A nanobody against a Streptomyces helix-turn-helix protein

A histidine on one helix of the target, surrounded by aliphatic side chains and several acidic ones, marked the site in this design run. The target was a helix-turn-helix domain-containing protein from Streptomyces, possibly one domain of it, and the binder was a 123-residue nanobody. All structures and binding effects described here were computed rather than measured.

Target sequence: MPLRTNGGAVRERRLLKGLTIAEFARHAEYSANHVSQIELGHENGGLGFLRAAAEILDCSIEDITEGVVPRRSPSEASTASASTDAA

Starting nanobody: QVQLQESGGGLVQAGGSLRLTCALSERTGILKQMGWFRQPPGKEREFVASLKLSSGTTHYTDSVKGRFTISRDNAENTLYLQMNSLKTEDTAVYYCAAALRSPGYSPSSYGYWGQGTQVTVSS

Backbone model:
């Protein structure tokens, strides 16, 4: 079951850290265009992207993953529109 | 945006000492690792030393072990490189660098760079 990057969560956490896409992409060793597409939900980041992003953003891989790994507390996961919107 | 500025370079005789300083402009809390690199005349930029900011763990290239010390002043947003027992082969432009992660010692692992300061060691 492949992990799917939560592009919105990545973008929100990046902005809270005050990082541009260019700064973030350079340290993640991805192109700025690729990061932009991942944040918009147009492309999926693989495990390599998720590991780099989690390190840069000071979070867990789960915090920036969607699908079977909810990005919020367990009480919201099974009934919230965010879980159903990920499909 | 993080900005880095080196100072403290110059001309020194072999056996002498220099202390390089790297001033950071802001946002040092987002950085994971800092380091010093150097570019000798006619050669590619090479790793000198690194400091992992969370643990204080340091690493040095073999040719400078025991002679160079990387350190930082948390209160002043400043990274230092103390260079003792300098040799003519230490002649290079020295660069301060910083990174948002700690994956390795390659220049490509560092996304923020200073402009460099010249160190010249005469015999």
């Amino acid at each position: 079951m492949p992990l799917r990057t939560n592009g919105g969560a990545v973008r929100e956490r990046r902005l809270l850290k005050g990082l541009t896409i260019a700064e973030f992409a350079r340290h993640a060793e991805y192109s700025a265009n690729h990061v932009s597409q991942i944040e918009l939900g147009h492309e999926n980041g693989g495990l390599g992207f998720l590991r780099a992003a989690a390190e840069i953003l000071d979070c867990s891989i789960e915090d920036i993953t969607e699908g079977v790994v909810p990005r919020r507390s367990p009480s919201e996961a099974s009934t919230a529109s965010a879980s159903t919107d990920a499909a | 945006q993080v900005q880095l500025q080196e100072s403290g370079g110059g001309l020194v005789q072999a056996g002498g000492s220099l202390r390089l300083t790297c001033a950071l402009s802001e946002r040092t809390g987002i950085l994971k690792q800092m380091g010093w690199f150097r570019q000798p005349p006619g050669k590619e930029r090479e790793f000198v030393a690194s400091l992992k900011l969370s643990s204080g763990t340091t690493h040095y290239t073999d040719s400078v072990k025991g002679r160079f010390t990387i350190s930082r002043d948390n209160a002043e947003n400043t990274l230092y490189l103390q260079m003792n027992s300098l040799k003519t082969e230490d002649t290079a432009v020295y660069y301060c660098a910083a990174a948002l992660r700690s994956p390795g010692y390659s220049p490509s692992s560092y996304g923020y760079w200073g402009q460099g300061t010249q160190v010249t060691v005469s015999s």

Numbering runs sequentially along each chain, without an antibody scheme, and all mutations were in the nanobody. That histidine, target His27, shared the site with helical Glu23, Arg26, Ala28, Ala52, Glu55 and Ile56, and with loop residues Leu19, Glu29 and Asp58. The nanobody approached mainly through CDR3, while its CDR1 Lys32 paired with target Asp58 and its framework Gln1 met target Glu23. At each step a script mutated the incumbent, the best design so far, and the variant was compared with it.

R101H + S102Y, in CDR3, was predicted to impair binding severely. Nanobody Arg101 had formed a salt bridge with target Glu55, hydrogen-bonded to the His27 backbone and lain against Ala52, Glu55 and Ile56. The backbone of nanobody Ser102 had also bonded to Glu55. The variant could not be placed reliably. A shorter, mostly neutral histidine would struggle to replace arginine here, though the bulky tyrosine may have contributed.

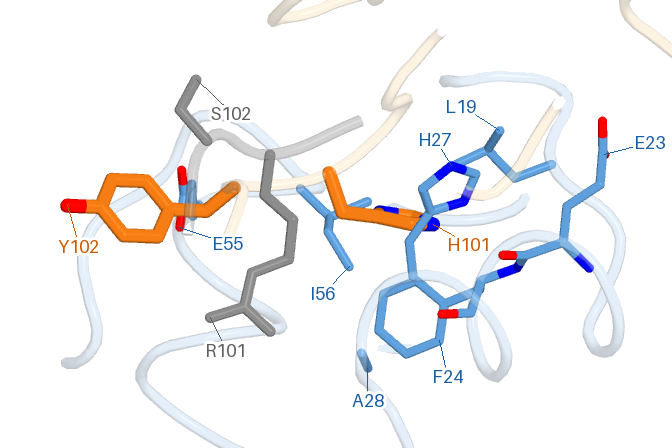
R101H + S102Y laid onto the incumbent's pose near target His27, Glu55 and Ile56, with old side chains gray, new ones orange and target residues blue. In every panel, a dashed line is a polar contact in that particular model; the text goes by what most predictions agree on, which may be fewer bonds.

With A99S + Y110L, the modelled interface deteriorated sharply. Both CDR3 residues had only grazed target His27, yet no trustworthy pose emerged. Such light contacts do not explain the loss, and a change in loop shape is one possibility.

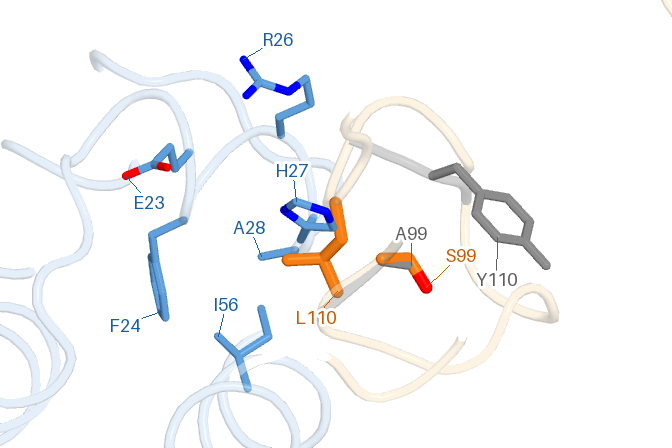
A99S + Y110L laid onto the incumbent's pose near target Glu23, Arg26 and His27.

A98N + S109H gave a poorer predicted binder. These CDR3 residues also sat at the fringe of target His27, and the variant's placement was uncertain. Both replacements were larger, so crowding may have played a part.

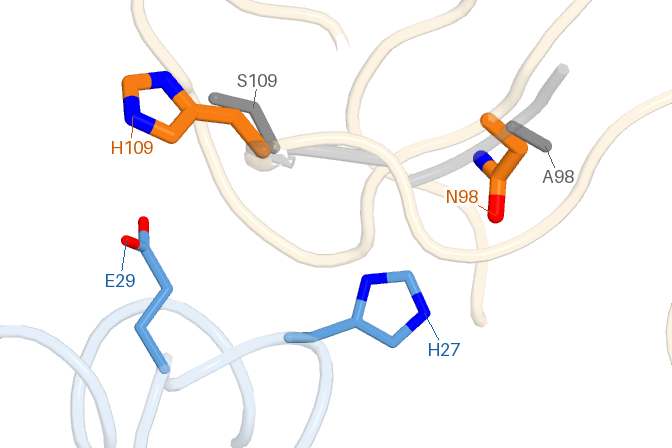
A98N + S109H with target His27 and Glu29.

R27K + S109T left predicted binding about the same, and the incumbent stayed. Nanobody position 27, in CDR1, made no steady target contact as either residue. Thr109 rested against target Glu29, where serine had skimmed His27, and nanobody Arg101 gained a salt bridge to Glu29. These new contacts brought no net benefit.

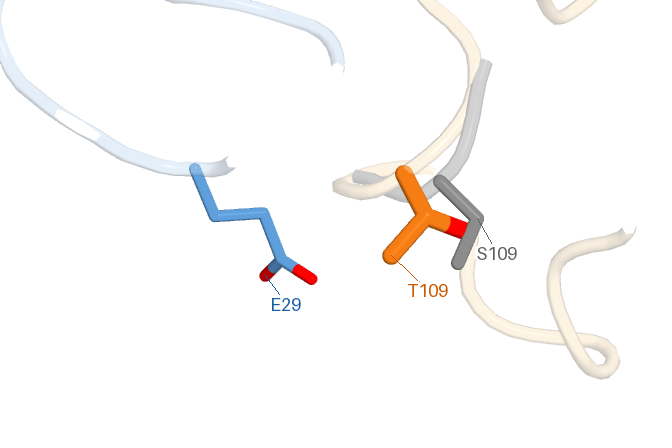
S109T beside target Glu29.

Y105T + S106R was predicted to improve binding and became the incumbent. Neither CDR3 position had engaged the target steadily, and Thr105 still did not. Arg106, however, formed a salt bridge with target Glu29, as did nanobody Arg101. A long, positive side chain suits an exposed carboxylate, making Arg106 the likelier cause, although it was not tested alone.

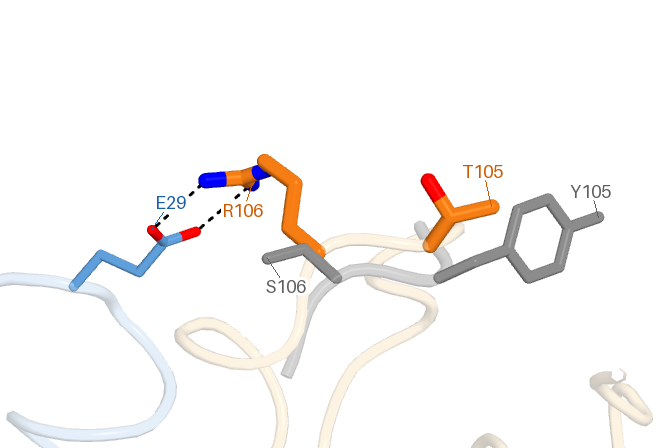
Y105T + S106R with target Glu29.

For L100I + Y112K, both in CDR3, the predicted effect was strongly negative. Nanobody Leu100 had nestled among target Leu19, His27 and Ile56, with its backbone hydrogen-bonded to His27. Nanobody Tyr112 had bonded to Glu23 and leaned against His27. No dependable pose remained. Isoleucine branches closer to the backbone than leucine and lysine lacks a ring, so either could have spoiled the fit.

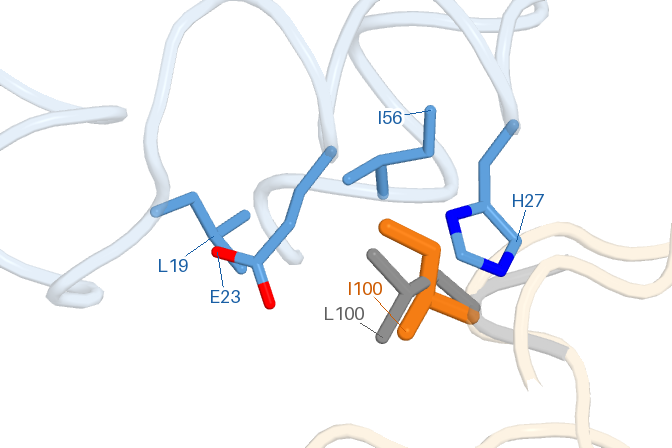
L100I laid onto the incumbent's pose among target Leu19, His27 and Ile56.

L100Y + R101F made a much poorer predicted binder, with no settled position on the target. Phenylalanine could not reproduce the salt bridges from Arg101 to target Glu29 and Glu55, and tyrosine may have been too large for the space leucine filled.

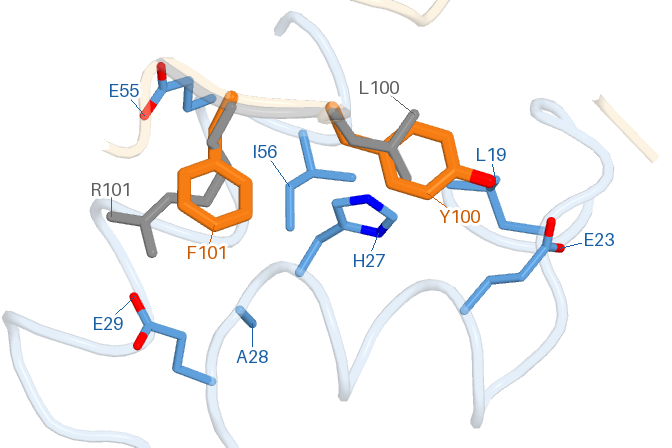
L100Y + R101F laid onto the incumbent's pose near target Leu19, His27, Glu29, Glu55 and Ile56.

L100P + Y112Q was predicted to diminish binding greatly, and its pose was again unresolved. Proline restricts the backbone and lacks an amide hydrogen, which could disturb the bond to target His27. Glutamine also removed the aromatic ring that had lain against that histidine.

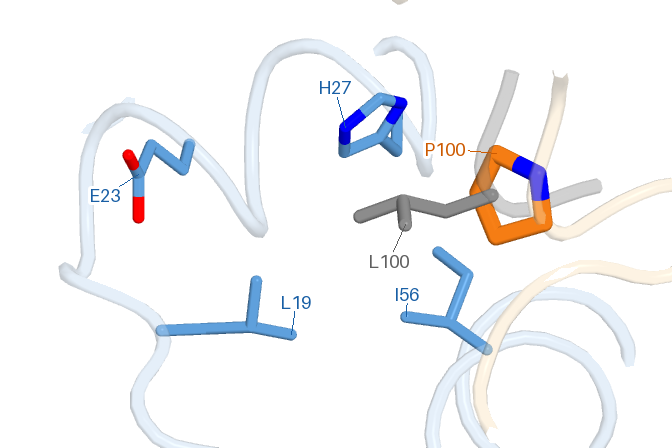
L100P with target Leu19, Glu23, His27 and Ile56.

With A99S alone, the modelled interface improved, and the mutation was carried forward. Serine brushed target His27 just as alanine had, so its own contacts do not explain the gain. The result cast suspicion on Y110L in the earlier pairing, although that step began from a different incumbent.

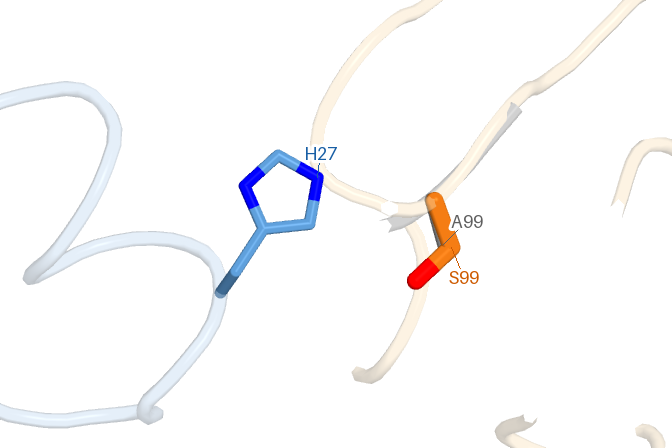
A99S next to target His27.

A98P + L100F had a large negative predicted effect. Nanobody Ala98 had been marginal to target His27, whereas Leu100 had filled the patch between Leu19, His27 and Ile56. The variant found no convincing pose, perhaps because phenylalanine overfilled that patch or proline distorted the base of CDR3.

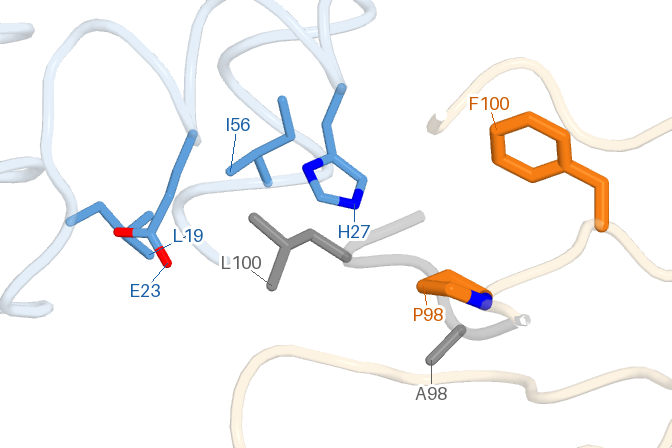
A98P + L100F laid onto the incumbent's pose near target Leu19, His27 and Ile56.

G29S made no appreciable difference to predicted binding and was not kept. This nanobody CDR1 position had no steady contact with the target before or after.

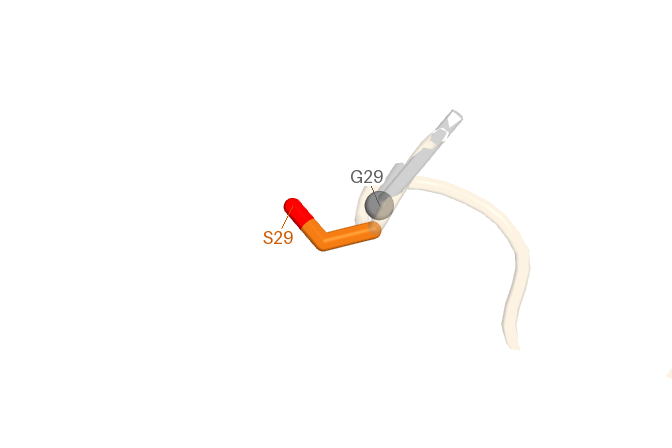
G29S, with no target residue close enough to be drawn.

Under S99Q + S109T, the modelled interface deteriorated badly. Gln99 pressed against target His27 and hydrogen-bonded to it, but Thr109 lost the bond that Ser109 had by then formed with target Glu29. The salt bridge from nanobody Arg106 to Glu29 disappeared too, as did the backbone bond from nanobody Gly111 to His27. S109T had been tolerated in an earlier background, so the longer glutamine may have displaced the loop, gaining contacts at its neighbours' expense.

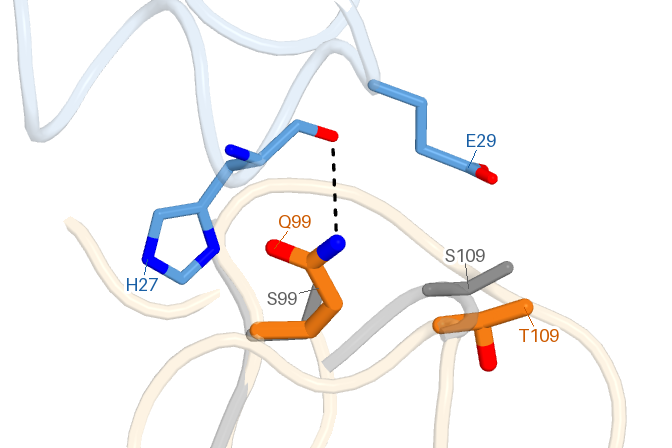
S99Q + S109T with target His27 and Glu29.

G29S + P103S was predicted to boost binding and became the incumbent. Neither position touched the target steadily in either design, and nanobody Ser109 lost its hydrogen bond to target Glu29, so the contacts offer no explanation. Since G29S alone had been neutral, the gain probably came from P103S or the combination. Removing proline may have let CDR3 settle more comfortably.

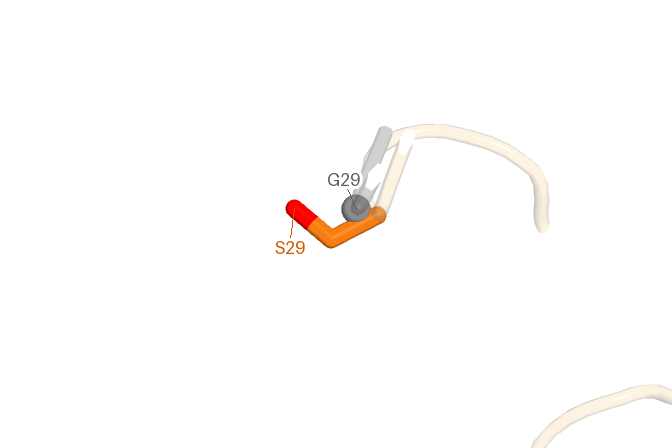
G29S, with no target residue near enough to appear.

S55D had essentially no predicted effect, and the incumbent stood. This nanobody CDR2 position had no steady target contact as serine or aspartate, so the added charge was probably too remote to matter.

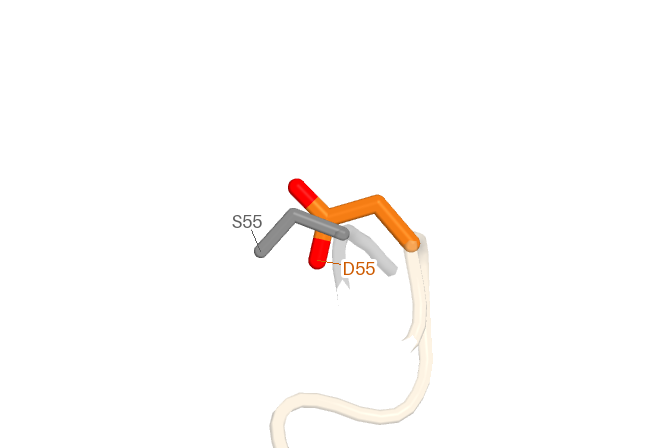
S55D, with no target residue within drawing range.

G111M was predicted to impair binding drastically. Nanobody Gly111, in CDR3, had hydrogen-bonded through its backbone to target Arg26 and His27, and the methionine variant could not be positioned with confidence. Glycine probably allowed a close approach or a backbone conformation that methionine could not.

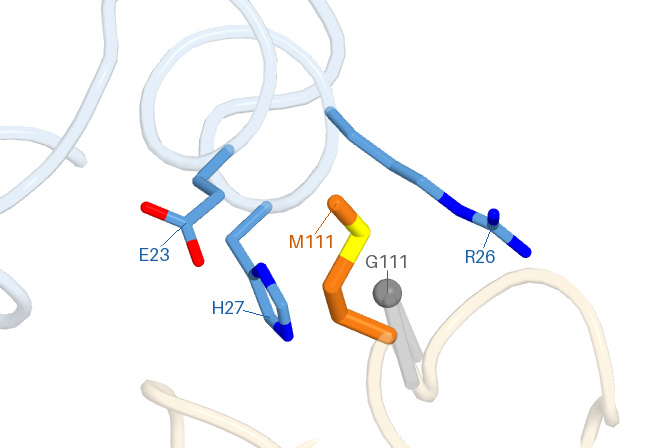
G111M beside target Glu23, Arg26 and His27.

L100G + R106P yielded a poorer predicted binder. Gly100 kept the backbone bond to target His27 but gave up leucine's nonpolar contacts, and Pro106 lost the salt bridge to target Glu29. Nanobody Arg101 now lay against His27 instead of bonding to its backbone. Nanobody Ile30 gained contact with target Lys17 and Leu19, which apparently did not compensate.

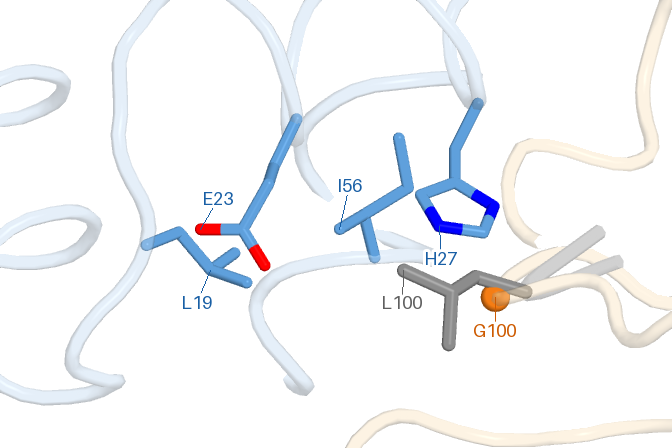
L100G with target Leu19, Glu23, His27 and Ile56.

A98Y + S102D was predicted to diminish binding sharply. Tyr98 made fuller contact with target His27 than alanine had, and Asp102 kept the backbone bond to target Glu55, but nanobody Arg101 lost its bond to the His27 backbone. The tyrosine may have nudged the loop aside, or the aspartate may have been repelled by Glu55.

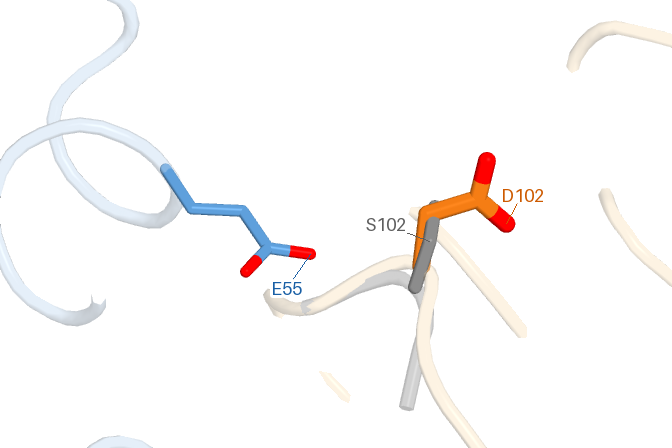
S102D beside target Glu55.

The best design overall carried G29S + A99S + P103S + Y105T + S106R. It was a far better predicted binder than the starting nanobody, although its modelled interface was only moderately confident.

Final nanobody: QVQLQESGGGLVQAGGSLRLTCALSERTSILKQMGWFRQPPGKEREFVASLKLSSGTTHYTDSVKGRFTISRDNAENTLYLQMNSLKTEDTAVYYCAASLRSSGTRPSSYGYWGQGTQVTVSS

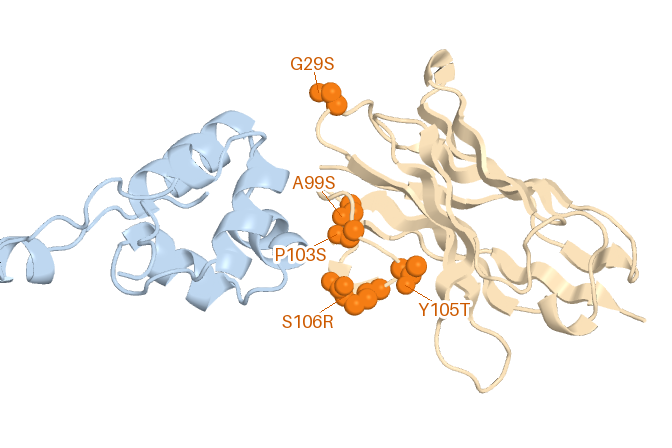
The whole final complex, with the target pale blue, the nanobody pale orange and side chains that differ from the start as orange spheres.

For this target, the predictions favor a CDR3 fitted closely around His27. They favor leucine at nanobody position 100 against target Leu19, His27 and Ile56, glycine at 111 with its backbone bonded to Arg26 and His27, and tyrosine at 112 to bond with Glu23 and cover the histidine. The acidic surroundings appear to suit positive side chains, with nanobody Arg101 reaching target Glu29 and Glu55, Arg106 reaching Glu29, and Lys32 pairing with Asp58. Small polar residues completed the modelled interface, with the nanobody's Ser102 backbone bonding to Glu55 and its Ser108 to Glu29. Serine was also favored at nanobody position 99, and probably at 103.

The predictions argue against replacing nanobody Leu100, Arg101, Gly111 or Tyr112, against larger residues at 98 and 99 even when they add contacts, and against bulk or negative charge at 102. Of these cautions, only the one for Gly111 rests on an isolated mutation, and the rest are inferred from pairs.